A leucine near the C-terminus of an inorganic diphosphatase from Flavobacteriaceae is the landmark of this site. It lies in a short strand flanked by lysines, and a 78-residue minibinder pairs a strand of its own with it while laying helices alongside.

Target sequence: MAIRILYMLLIASLLTNCTSKNDVYNTPTFSKEGTLHCVIEIPGGTNKKIEFNPETHSFVVDQRDGKDRIISFLPYPANYGFIPSTLSDSSQGGDGDALDILLISESTPTGSIIEAIPIAMLKLFDNGAYDYKIICVPKDPKKRIIKATTYKSFSEEYMHAKNMIESWFLHYDIGGDILLSKGWGDEEEALKEITKSLVLKNKK

Starting binder: GGEDFEIEYEDIKELAKEVAKELGYEMTEDELEDFLVDFAKNPADLYKYLDLDITEEEYKEIIREAIRESLEKVIANQ

Predicted complex (target, then binder):
Amino acid sequence: MAIRILYMLLIASLLTNCTSKNDVYNTPTFSKEGTLHCVIEIPGGTNKKIEFNPETHSFVVDQRDGKDRIISFLPYPANYGFIPSTLSDSSQGGDGDALDILLISESTPTGSIIEAIPIAMLKLFDNGAYDYKIICVPKDPKKRIIKATTYKSFSEEYMHAKNMIESWFLHYDIGGDILLSKGWGDEEEALKEITKSLVLKNKK
Amino acid sequence: GGEDFEIEYEDIKELAKEVAKELGYEMTEDELEDFLVDFAKNPADLYKYLDLDITEEEYKEIIREAIRESLEKVIANQ
């Protein structure tokens, strides 16, 4: 009994320490090997709009009019989240939030940090502010469910998935803002946008 | 307590322009953007220093030195 209680206390301590080491919001945008990090908020197939709260360091369901924000359309078609250590500069027309990503893979738990390859950028606008979506695939080939690792392959071999993703983002938020799509950028435009969105934060 | 700070892309871009000028190295806007994309992908030392108790000015000097090292490699590979 006492030994099991000690193990439970040790495991809880390790989980708390690991959580502190994995501050998802301030995780570097790129690994030491130059691979993009993605933080998963909403696993594929989820209909709850789960968002990271940087003030509380927790994942919570977004609220609209005092109620949980539930997607009353098709659920998220792939894993949705953000690129850590980024901010879309509102003084240059951004929405003031971290860059959004859609990671095309099997459903991945909330709070996961995944190394990814950007393959496209969907250029959405919400009331004149850009709200771009970076489309990614996992760096780990074993986790890829599509074979594309470039925009050329994505746009040519997976055109229907590309069109479904665009249509989903334009229409999923019934009763919300009407979005405008100005088309797609390739992986080079995506990397430039990620770079232009970098923010390096020092917090004690 | 002490002030948190943020260094944004435009700050990094301005530092790169200053260092390039010090090195006598001219870049077009497109070349500067391409440099900064490559620089951002390999900034391991920059993220390491984010957890130090330093000022914004001290952190900018660390960034400036990292930019200088990267630009010197670019120049040497010309």
């Amino acid at each position: 009994m006492a030994i099991r209680i000690l193990y439970m206390l040790l495991i809880a301590s390790l989980l708390t320490n690991c959580t502190s080491k994995n501050d998802v919001y301030n995780t570097p945008t790129f690994s030491k090997e130059g691979t993009l990090h993605c933080v998963i908020e909403i696993p594929g197939g989820t209909n709850k709009k789960i968002e990271f709260n940087p003030e509380t360091h927790s994942f919570v369901v977004d609220q609209r009019d005092g109620k949980d924000r539930i997607i009353s359309f098709l659920p998220y078609p792939a894993n949705y989240g953000f690129i850590p250590s980024t901010l879309s500069d509102s003084s240059q027309g951004g929405d003031g939030d971290a860059l959004d990503i859609l990671l095309i893979s099997e459903s991945t738990p909330t709070g996961s940090i995944i190394e990814a390859i950007p393959i496209a950028m969907l250029k959405l606008f919400d009331n004149g502010a850009y709200d771009y979506k970076i489309i990614c695939v996992p760096k780990d080939p074993k986790k890829r469910i599509i074979k594309a690792t470039t925009y050329k392959s994505f746009s040519e071999e997976y055109m229907h998935a590309k069109n479904m993703i665009e249509s989903w983002f334009l229409h999923y938020d019934i009763g919300g803002d009407i979005l405008l799509s100005k088309g797609w950028g390739d992986e080079e435009e995506a990397l430039k946008e990620i770079t232009k969105s970098l923010v390096l934060k020092n917090k004690k | 307590g002490g002030e948190d700070f943020e260094i944004e892309y435009e700050d990094i871009k301005e530092l790169a322009k200053e260092v390039a000028k010090e090195l006598g190295y001219e870049m077009t806007e497109d070349e500067l953007e391409d440099f900064l994309v490559d620089f951002a992908k390999n900034p391991a030392d920059l993220y390491k220093y984010l957890d130090l108790d330093i000022t914004e000015e001290e952190y900018k000097e660390i960034i400036r030195e990292a930019i200088r090292e990267s630009l010197e490699k670019v120049i040497a590979n010309q």

Every structure and outcome here is a computed prediction, not a laboratory measurement. Each variant is compared with the reference, the best design so far. Substitutions are always in the binder. Residues numbered above 78 belong to the target, and lower-numbered ones are the binder's unless marked otherwise.

Strand residue Ile7 forms a backbone hydrogen bond with Leu200, the landmark leucine, and Glu8 sits near the like-charged Asp89. How do Ile7Ala and Glu8Leu affect the binder?

Result: It probably underperforms the reference by a wide margin. No reliable binding arrangement emerges. Alanine favors strands less than isoleucine does, so weaker pairing may outweigh any relief of repulsion, though the substitutions cannot be separated.

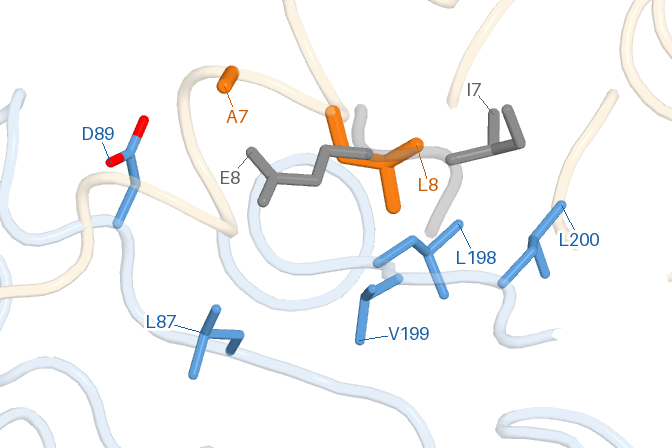
Ile7Ala and Glu8Leu, overlaid on the earlier pose near Asp89, Val199 and Leu200, with old side chains gray, new ones orange and target residues blue. These views use one predicted model apiece and draw its polar contacts as dashes; the text counts only contacts that most of the models share.

Glu33 in helix 2 forms a salt bridge with Lys196. Leu50 in helix 3 rests against Leu200 and Lys201, its backbone bonded to Asn202. What is the verdict on Glu33Arg with Leu50Glu?

Result: Strongly detrimental, by prediction. Arg33 lies against the like-charged Lys192, Glu50 has no lasting contact, and Tyr47 loses its bond to target Thr29. Repulsion and lost hydrophobic packing probably both contribute.

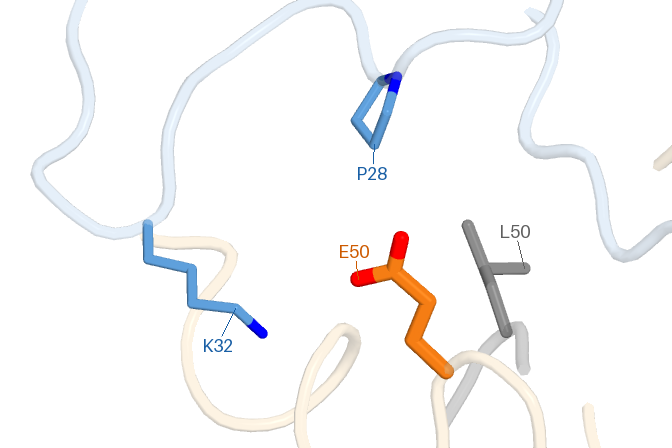
Leu50Glu with target Pro28 and Lys32, the old binder overlaid on the new pose.

Gly2, in the opening loop, only grazes Lys204, while Glu33 pairs with Lys196. How does predicted affinity respond to Gly2Asn and Glu33Gln?

Result: Predicted affinity holds about steady. Asn2 makes no persistent contact, and Gln33 leans on Lys192. Backbone bonds to Asn202 shift from Leu50 and Leu52 to Glu3 and Phe5. The Lys196 salt bridge appears dispensable here.

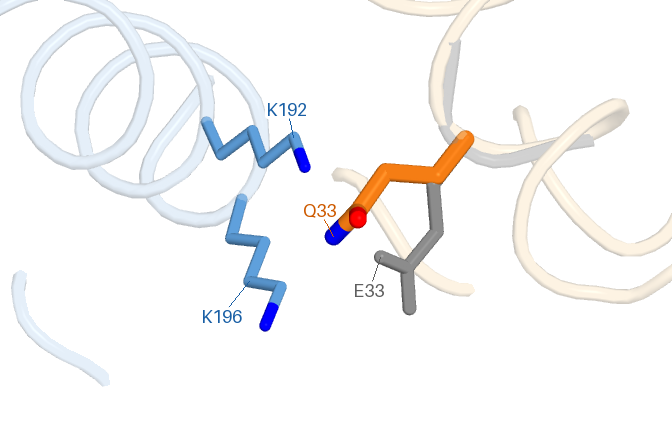
Glu33Gln beside target Lys192 and Lys196.

Phe5, just before the strand, lies against Asn202 and bonds to it backbone to backbone. Leu36 in helix 2 brushes Thr195. Is the Phe5Tyr, Leu36His variant predicted to bind more tightly or more loosely?

Result: Much more loosely in the prediction, which finds no dependable placement. Histidine's polar ring may disturb packing around helix 2, but the added hydroxyl at position 5 could also matter.

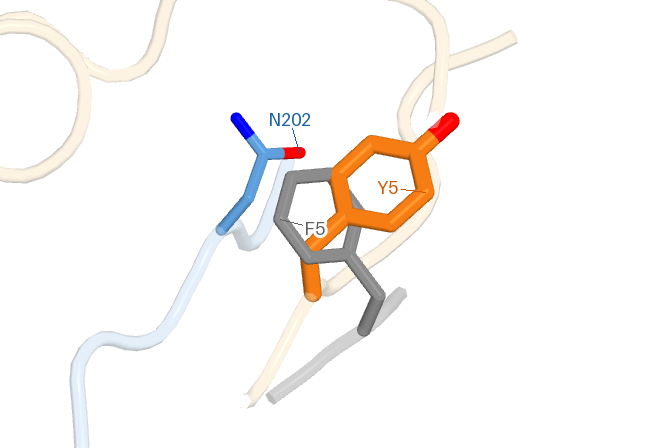
Phe5Tyr near target Asn202, overlaid on the earlier pose.

Loop residue Asp4 touches Lys203, and Tyr59 in helix 4 leans on Leu200. How does a binder with Asp4Gly and Tyr59Arg compare?

Result: It probably underperforms the reference. Gly4 only skims Asn202. Arg59 hydrogen-bonds to Asn202 instead of covering Leu200, and Leu50 loses its bond there. A polar contact seems poor compensation for aromatic packing, and glycine may loosen the loop.

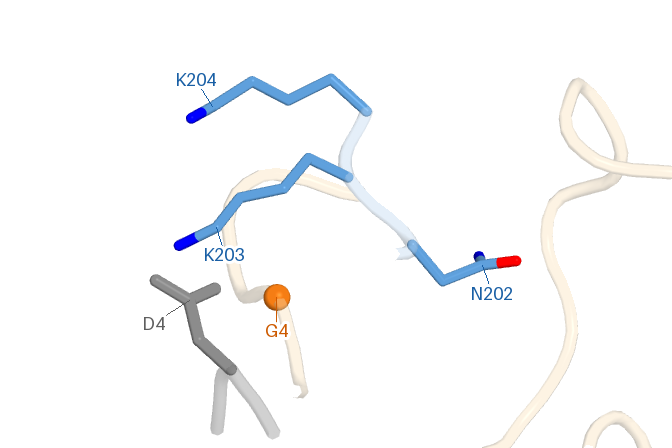
Asp4Gly beside target Asn202, Lys203 and Lys204.

Glu10 in helix 1 has no regular target partner, and Leu36 hardly reaches Thr195. What is the verdict on Glu10Asp with Leu36Trp?

Result: Predicted to be roughly neutral. Trp36 settles against Thr195 and hydrogen-bonds to its backbone, but Tyr9 and Val37 lose contact with that threonine, and Tyr9 loses its bond to Leu198. Asp10 approaches the like-charged Asp89. Gains and losses may cancel.

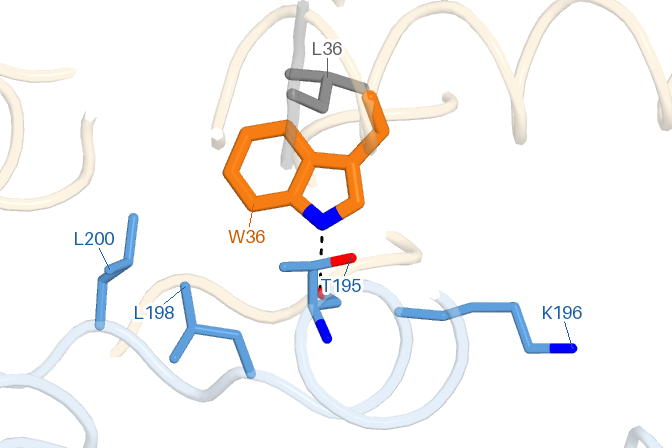
Leu36Trp among target Thr195, Lys196, Leu198 and Leu200.

Asp34 in helix 2 forms a salt bridge with Lys192, and Leu50 covers Leu200 and Lys201. What happens to predicted affinity with Asp34Ser and Leu50Ile?

Result: Predicted affinity falls. Ser34 has no stable partner. Ile50 keeps leucine's contacts and also touches Asn202, while Tyr47 loses its bond to target Thr29. The missing salt bridge is a plausible cause, as is a beta-branched side chain in helix 3.

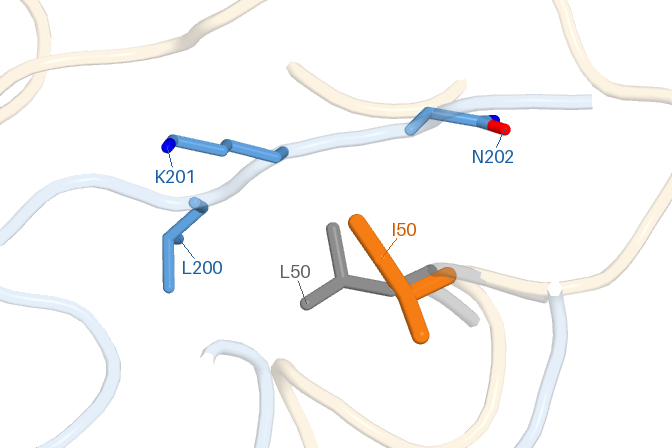
Leu50Ile against target Leu200, Lys201 and Asn202.

Strand residue Glu6 lies across Val199 and Lys201. Tyr9, starting helix 1, rests on Thr195 and Lys196 and shares a backbone bond with Leu198. Should Glu6Leu with Tyr9Leu bind more tightly or more loosely?

Result: Far more loosely, the prediction suggests. The binder shifts, with Leu6 meeting Leu87, Val199 and Lys203 and Leu9 only grazing Thr195 and Leu198. Phe5 moves from Asn202 to Lys201, and the Glu33 salt bridge breaks. The tyrosine ring and the glutamate may help hold the strand in position.

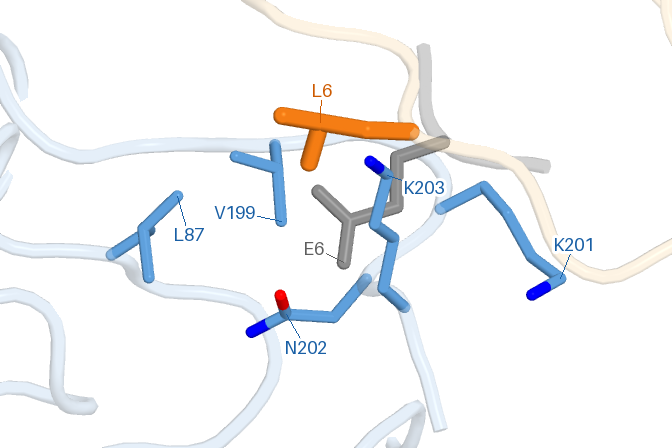
Glu6Leu near target Leu87, Val199, Lys201 and Lys203, the old binder overlaid on the new pose.

In helix 3, Tyr47 contacts target Pro28 and Leu200 and hydrogen-bonds to the backbone of target Thr29. Asp51 brushes Asn202. How do Tyr47Asp and Asp51Leu affect the binder?

Result: It probably matches the reference. Asp47 retains only target Pro28, Leu51 lies against Lys203, and bonds to Asn202 again pass to Glu3 and Phe5. These gains may offset the lost ring, or the ring may matter less than its contacts suggest.

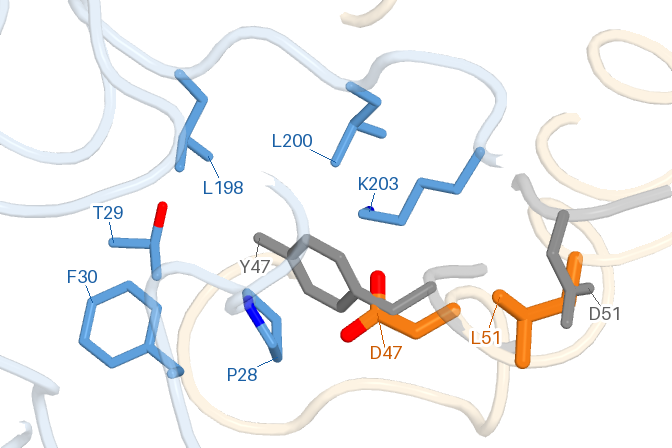
Tyr47Asp and Asp51Leu with target Pro28, Thr29, Leu200 and Lys203.

Ile7 pairs with Leu200, while Ala40 in helix 2 lightly touches target Phe30, Thr195 and Leu198. What is the verdict on Ile7Val with Ala40Pro?

Result: Predicted to be severely detrimental, with no trustworthy model of the complex. Valine suits strands, so proline is the likelier culprit: lacking a backbone NH, it could distort helix 2. Neither substitution is tested alone.

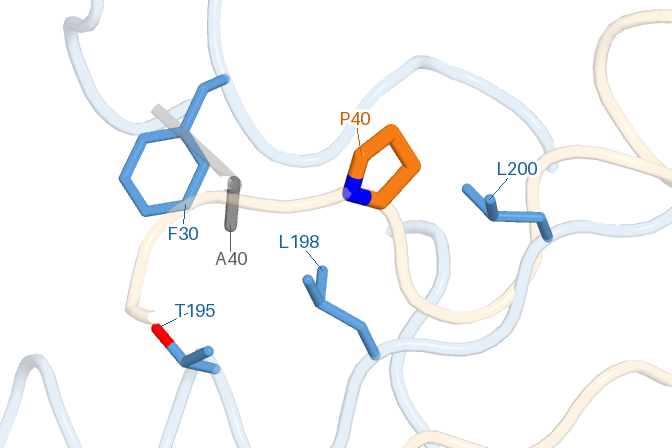
Ala40Pro near target Phe30, Thr195 and Leu198, overlaid on the earlier pose.

Lys41 in helix 2 lies against target Phe30, and loop residue Leu52 bonds to Asn202 through its backbone. How does predicted affinity change with Lys41Arg and Leu52Met?

Result: Predicted affinity rises, and this variant becomes the reference, carrying both substitutions forward. Arg41 keeps target Phe30, reaches Leu191 and hydrogen-bonds to the backbone of target Gly34. Met52 preserves the existing bond. Arginine's longer reach and extra donors offer the clearest explanation, though methionine may contribute.

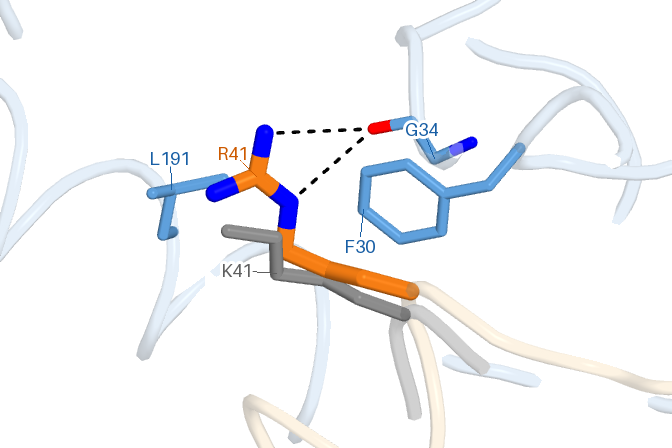
Lys41Arg with target Phe30, Gly34 and Leu191.

In the new reference, Glu8 skims Leu87, Leu198 and Val199. Leu50 lies against Leu200, Lys201 and Asn202. Is tighter or looser binding expected from Glu8Gln with Leu50Ile?

Result: Looser binding is expected. Gln8 gains contact with Val199, but Ile50 keeps only its backbone bond to Asn202. Both variants containing Ile50 fare worse, with different contacts, which hints that leucine's shape suits this helical position better.

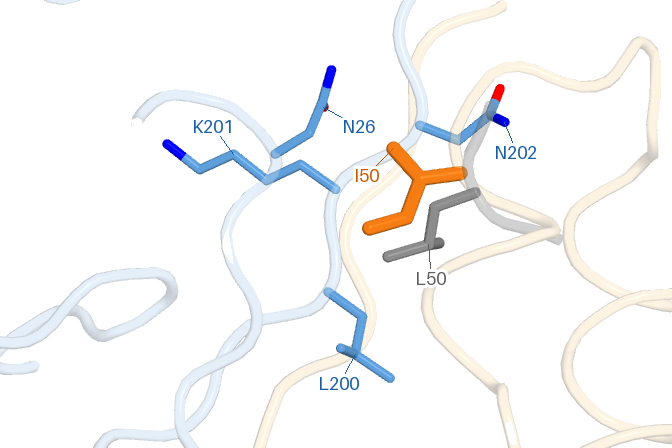
Leu50Ile near target Asn26, Leu200, Lys201 and Asn202.

Tyr47 spans target Pro28, Thr29 and Leu200, and the backbone of loop residue Ile54 bonds to Lys204. How does a binder with Tyr47Ile and Ile54Leu compare?

Result: It probably falls far below the reference. Ile47 retains only target Pro28, Leu54 has no sustained contact, and Leu50 leaves Leu200. Since the Asp47 variant tolerates losing the ring, that loss alone is an unconvincing explanation. Uncovering Leu200 at both 47 and 50 may be the problem.

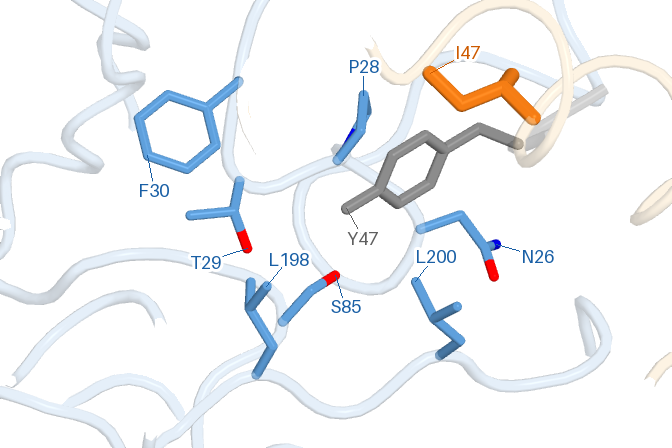
Tyr47Ile among target Pro28, Thr29, Phe30 and Leu200.

Phe5 still lies along Asn202, and Glu33 still pairs with Lys196. What is the verdict on Phe5Tyr with Glu33Gln?

Result: Detrimental, by prediction. Tyr5 keeps phenylalanine's contacts and adds a hydrogen bond to Asn202, while Gln33 moves to Lys192. Because Glu33Gln is tolerated earlier, suspicion falls on tyrosine, although the background differs and its contacts show no defect.

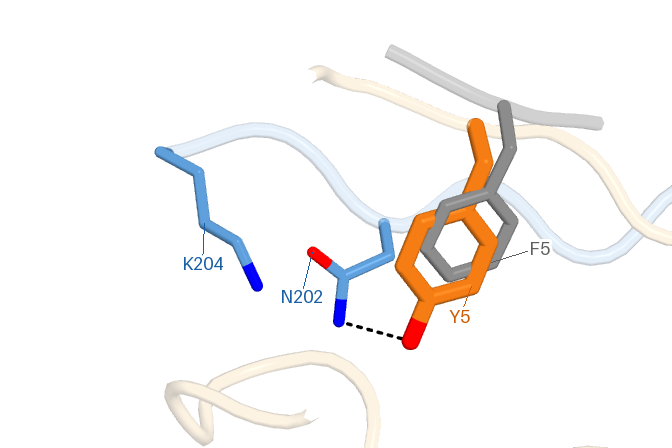
Phe5Tyr beside target Asn202 and Lys204.

Phe5 and Ile7 make backbone bonds with Asn202 and Leu200, respectively. What do Phe5Asp and Ile7Met do to predicted affinity?

Result: Predicted affinity falls sharply. Both bonds survive, but Asp4 loses Lys203 and Lys204, and Arg41 loses target Gly34. Contacts at the substituted positions do not explain the drop. The original side chains may support the binder's strand in ways these replacements cannot.

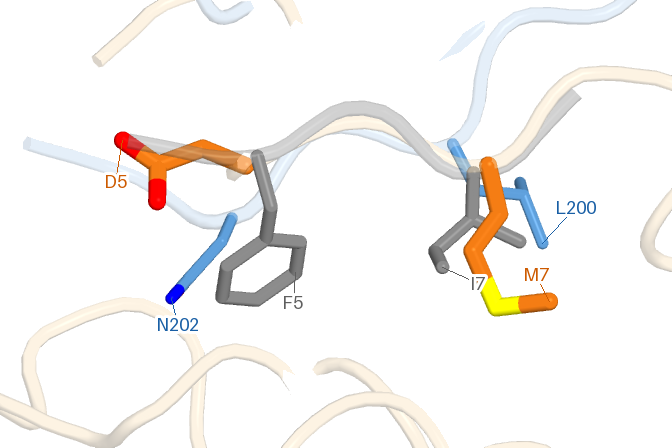
Phe5Asp and Ile7Met with target Leu200 and Asn202.

Leu36 sits at the edge of Thr195, and loop residue Asp53 forms a salt bridge with Lys204. Should Leu36Lys with Asp53Gln bind more tightly or more loosely?

Result: Much more loosely, according to a prediction that yields no credible docking. The pair adds positive charge near Lys196 and removes an acidic partner for Lys204. Position 36 may also need hydrophobic character, since the tryptophan variant holds up while the histidine and lysine variants do not.

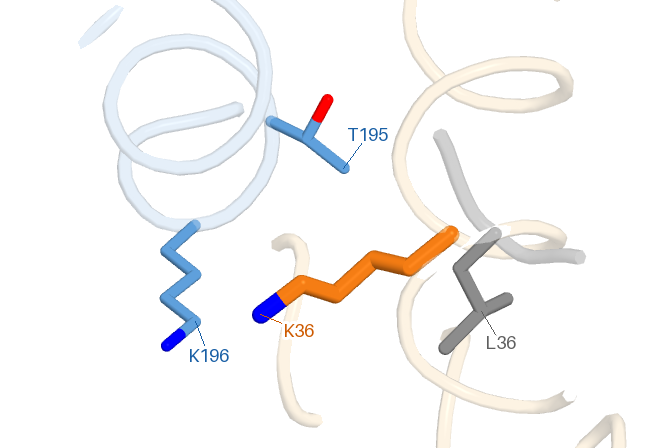
Leu36Lys near target Thr195 and Lys196, overlaid on the earlier pose.

Loop residue Pro43 grazes target Phe30 and Ser31, and Lys48 in helix 3 has no consistent target contact. How do Pro43Asn and Lys48Glu affect the binder?

Result: It probably outperforms the reference and replaces it, with both substitutions kept. Glu48 forms a salt bridge with target Lys32, Asn43 brushes target Arg4, and Ala40 settles onto target Phe30, although Asp4 and Tyr47 lose some contacts. The charge reversal plausibly suits this basic surface, and removing proline may let the loop adjust.

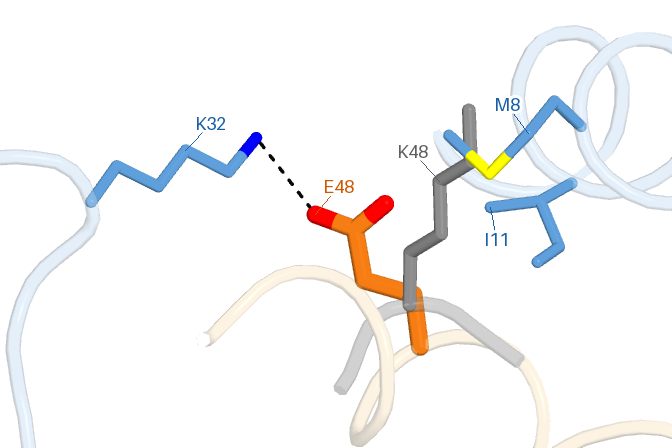
Lys48Glu with target Met8, Ile11 and Lys32.

The best design overall carries Lys41Arg, Pro43Asn, Lys48Glu and Leu52Met. It is predicted to be far better than the start, with a confidently modelled interface.

Final binder: GGEDFEIEYEDIKELAKEVAKELGYEMTEDELEDFLVDFARNNADLYEYLDMDITEEEYKEIIREAIRESLEKVIANQ

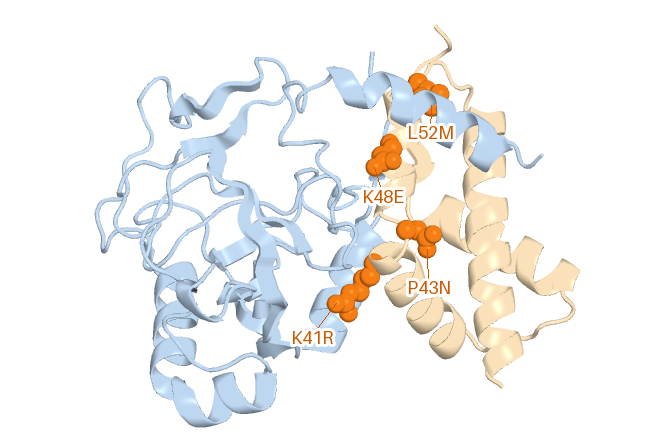
The whole final complex, target pale blue and binder pale orange, with side chains that differ from the start as orange spheres.

The predictions favor a binder whose backbone pairs with Leu198, Leu200 and Asn202, using aromatic Tyr9, hydrophobic Ile7 and aromatic Phe5. They favor nonpolar cover for Leu200 from Leu50 and Tyr59, with Tyr47 apparently more negotiable, and a long hydrogen-bond donor, Arg41, beside target Phe30 and Gly34. Acids suit the surrounding lysines: Asp34 faces Lys192, Glu48 faces target Lys32, and the less essential Glu33 faces Lys196. The final model also engages the target's N-terminal helix, where Tyr49 and Met52 meet target Tyr7 and Ile11, and Asp45 and Glu69 pair with target Arg4, though no variant tests these contacts directly.

Because substitutions come in pairs, individual preferences remain inferences. The predictions disfavor positive charge at 33, 36 or 59, polar residues at 36, proline in helix 2, glutamate or isoleucine at 50, and replacing Phe5, Ile7 or Tyr9, even when the backbone bonds survive.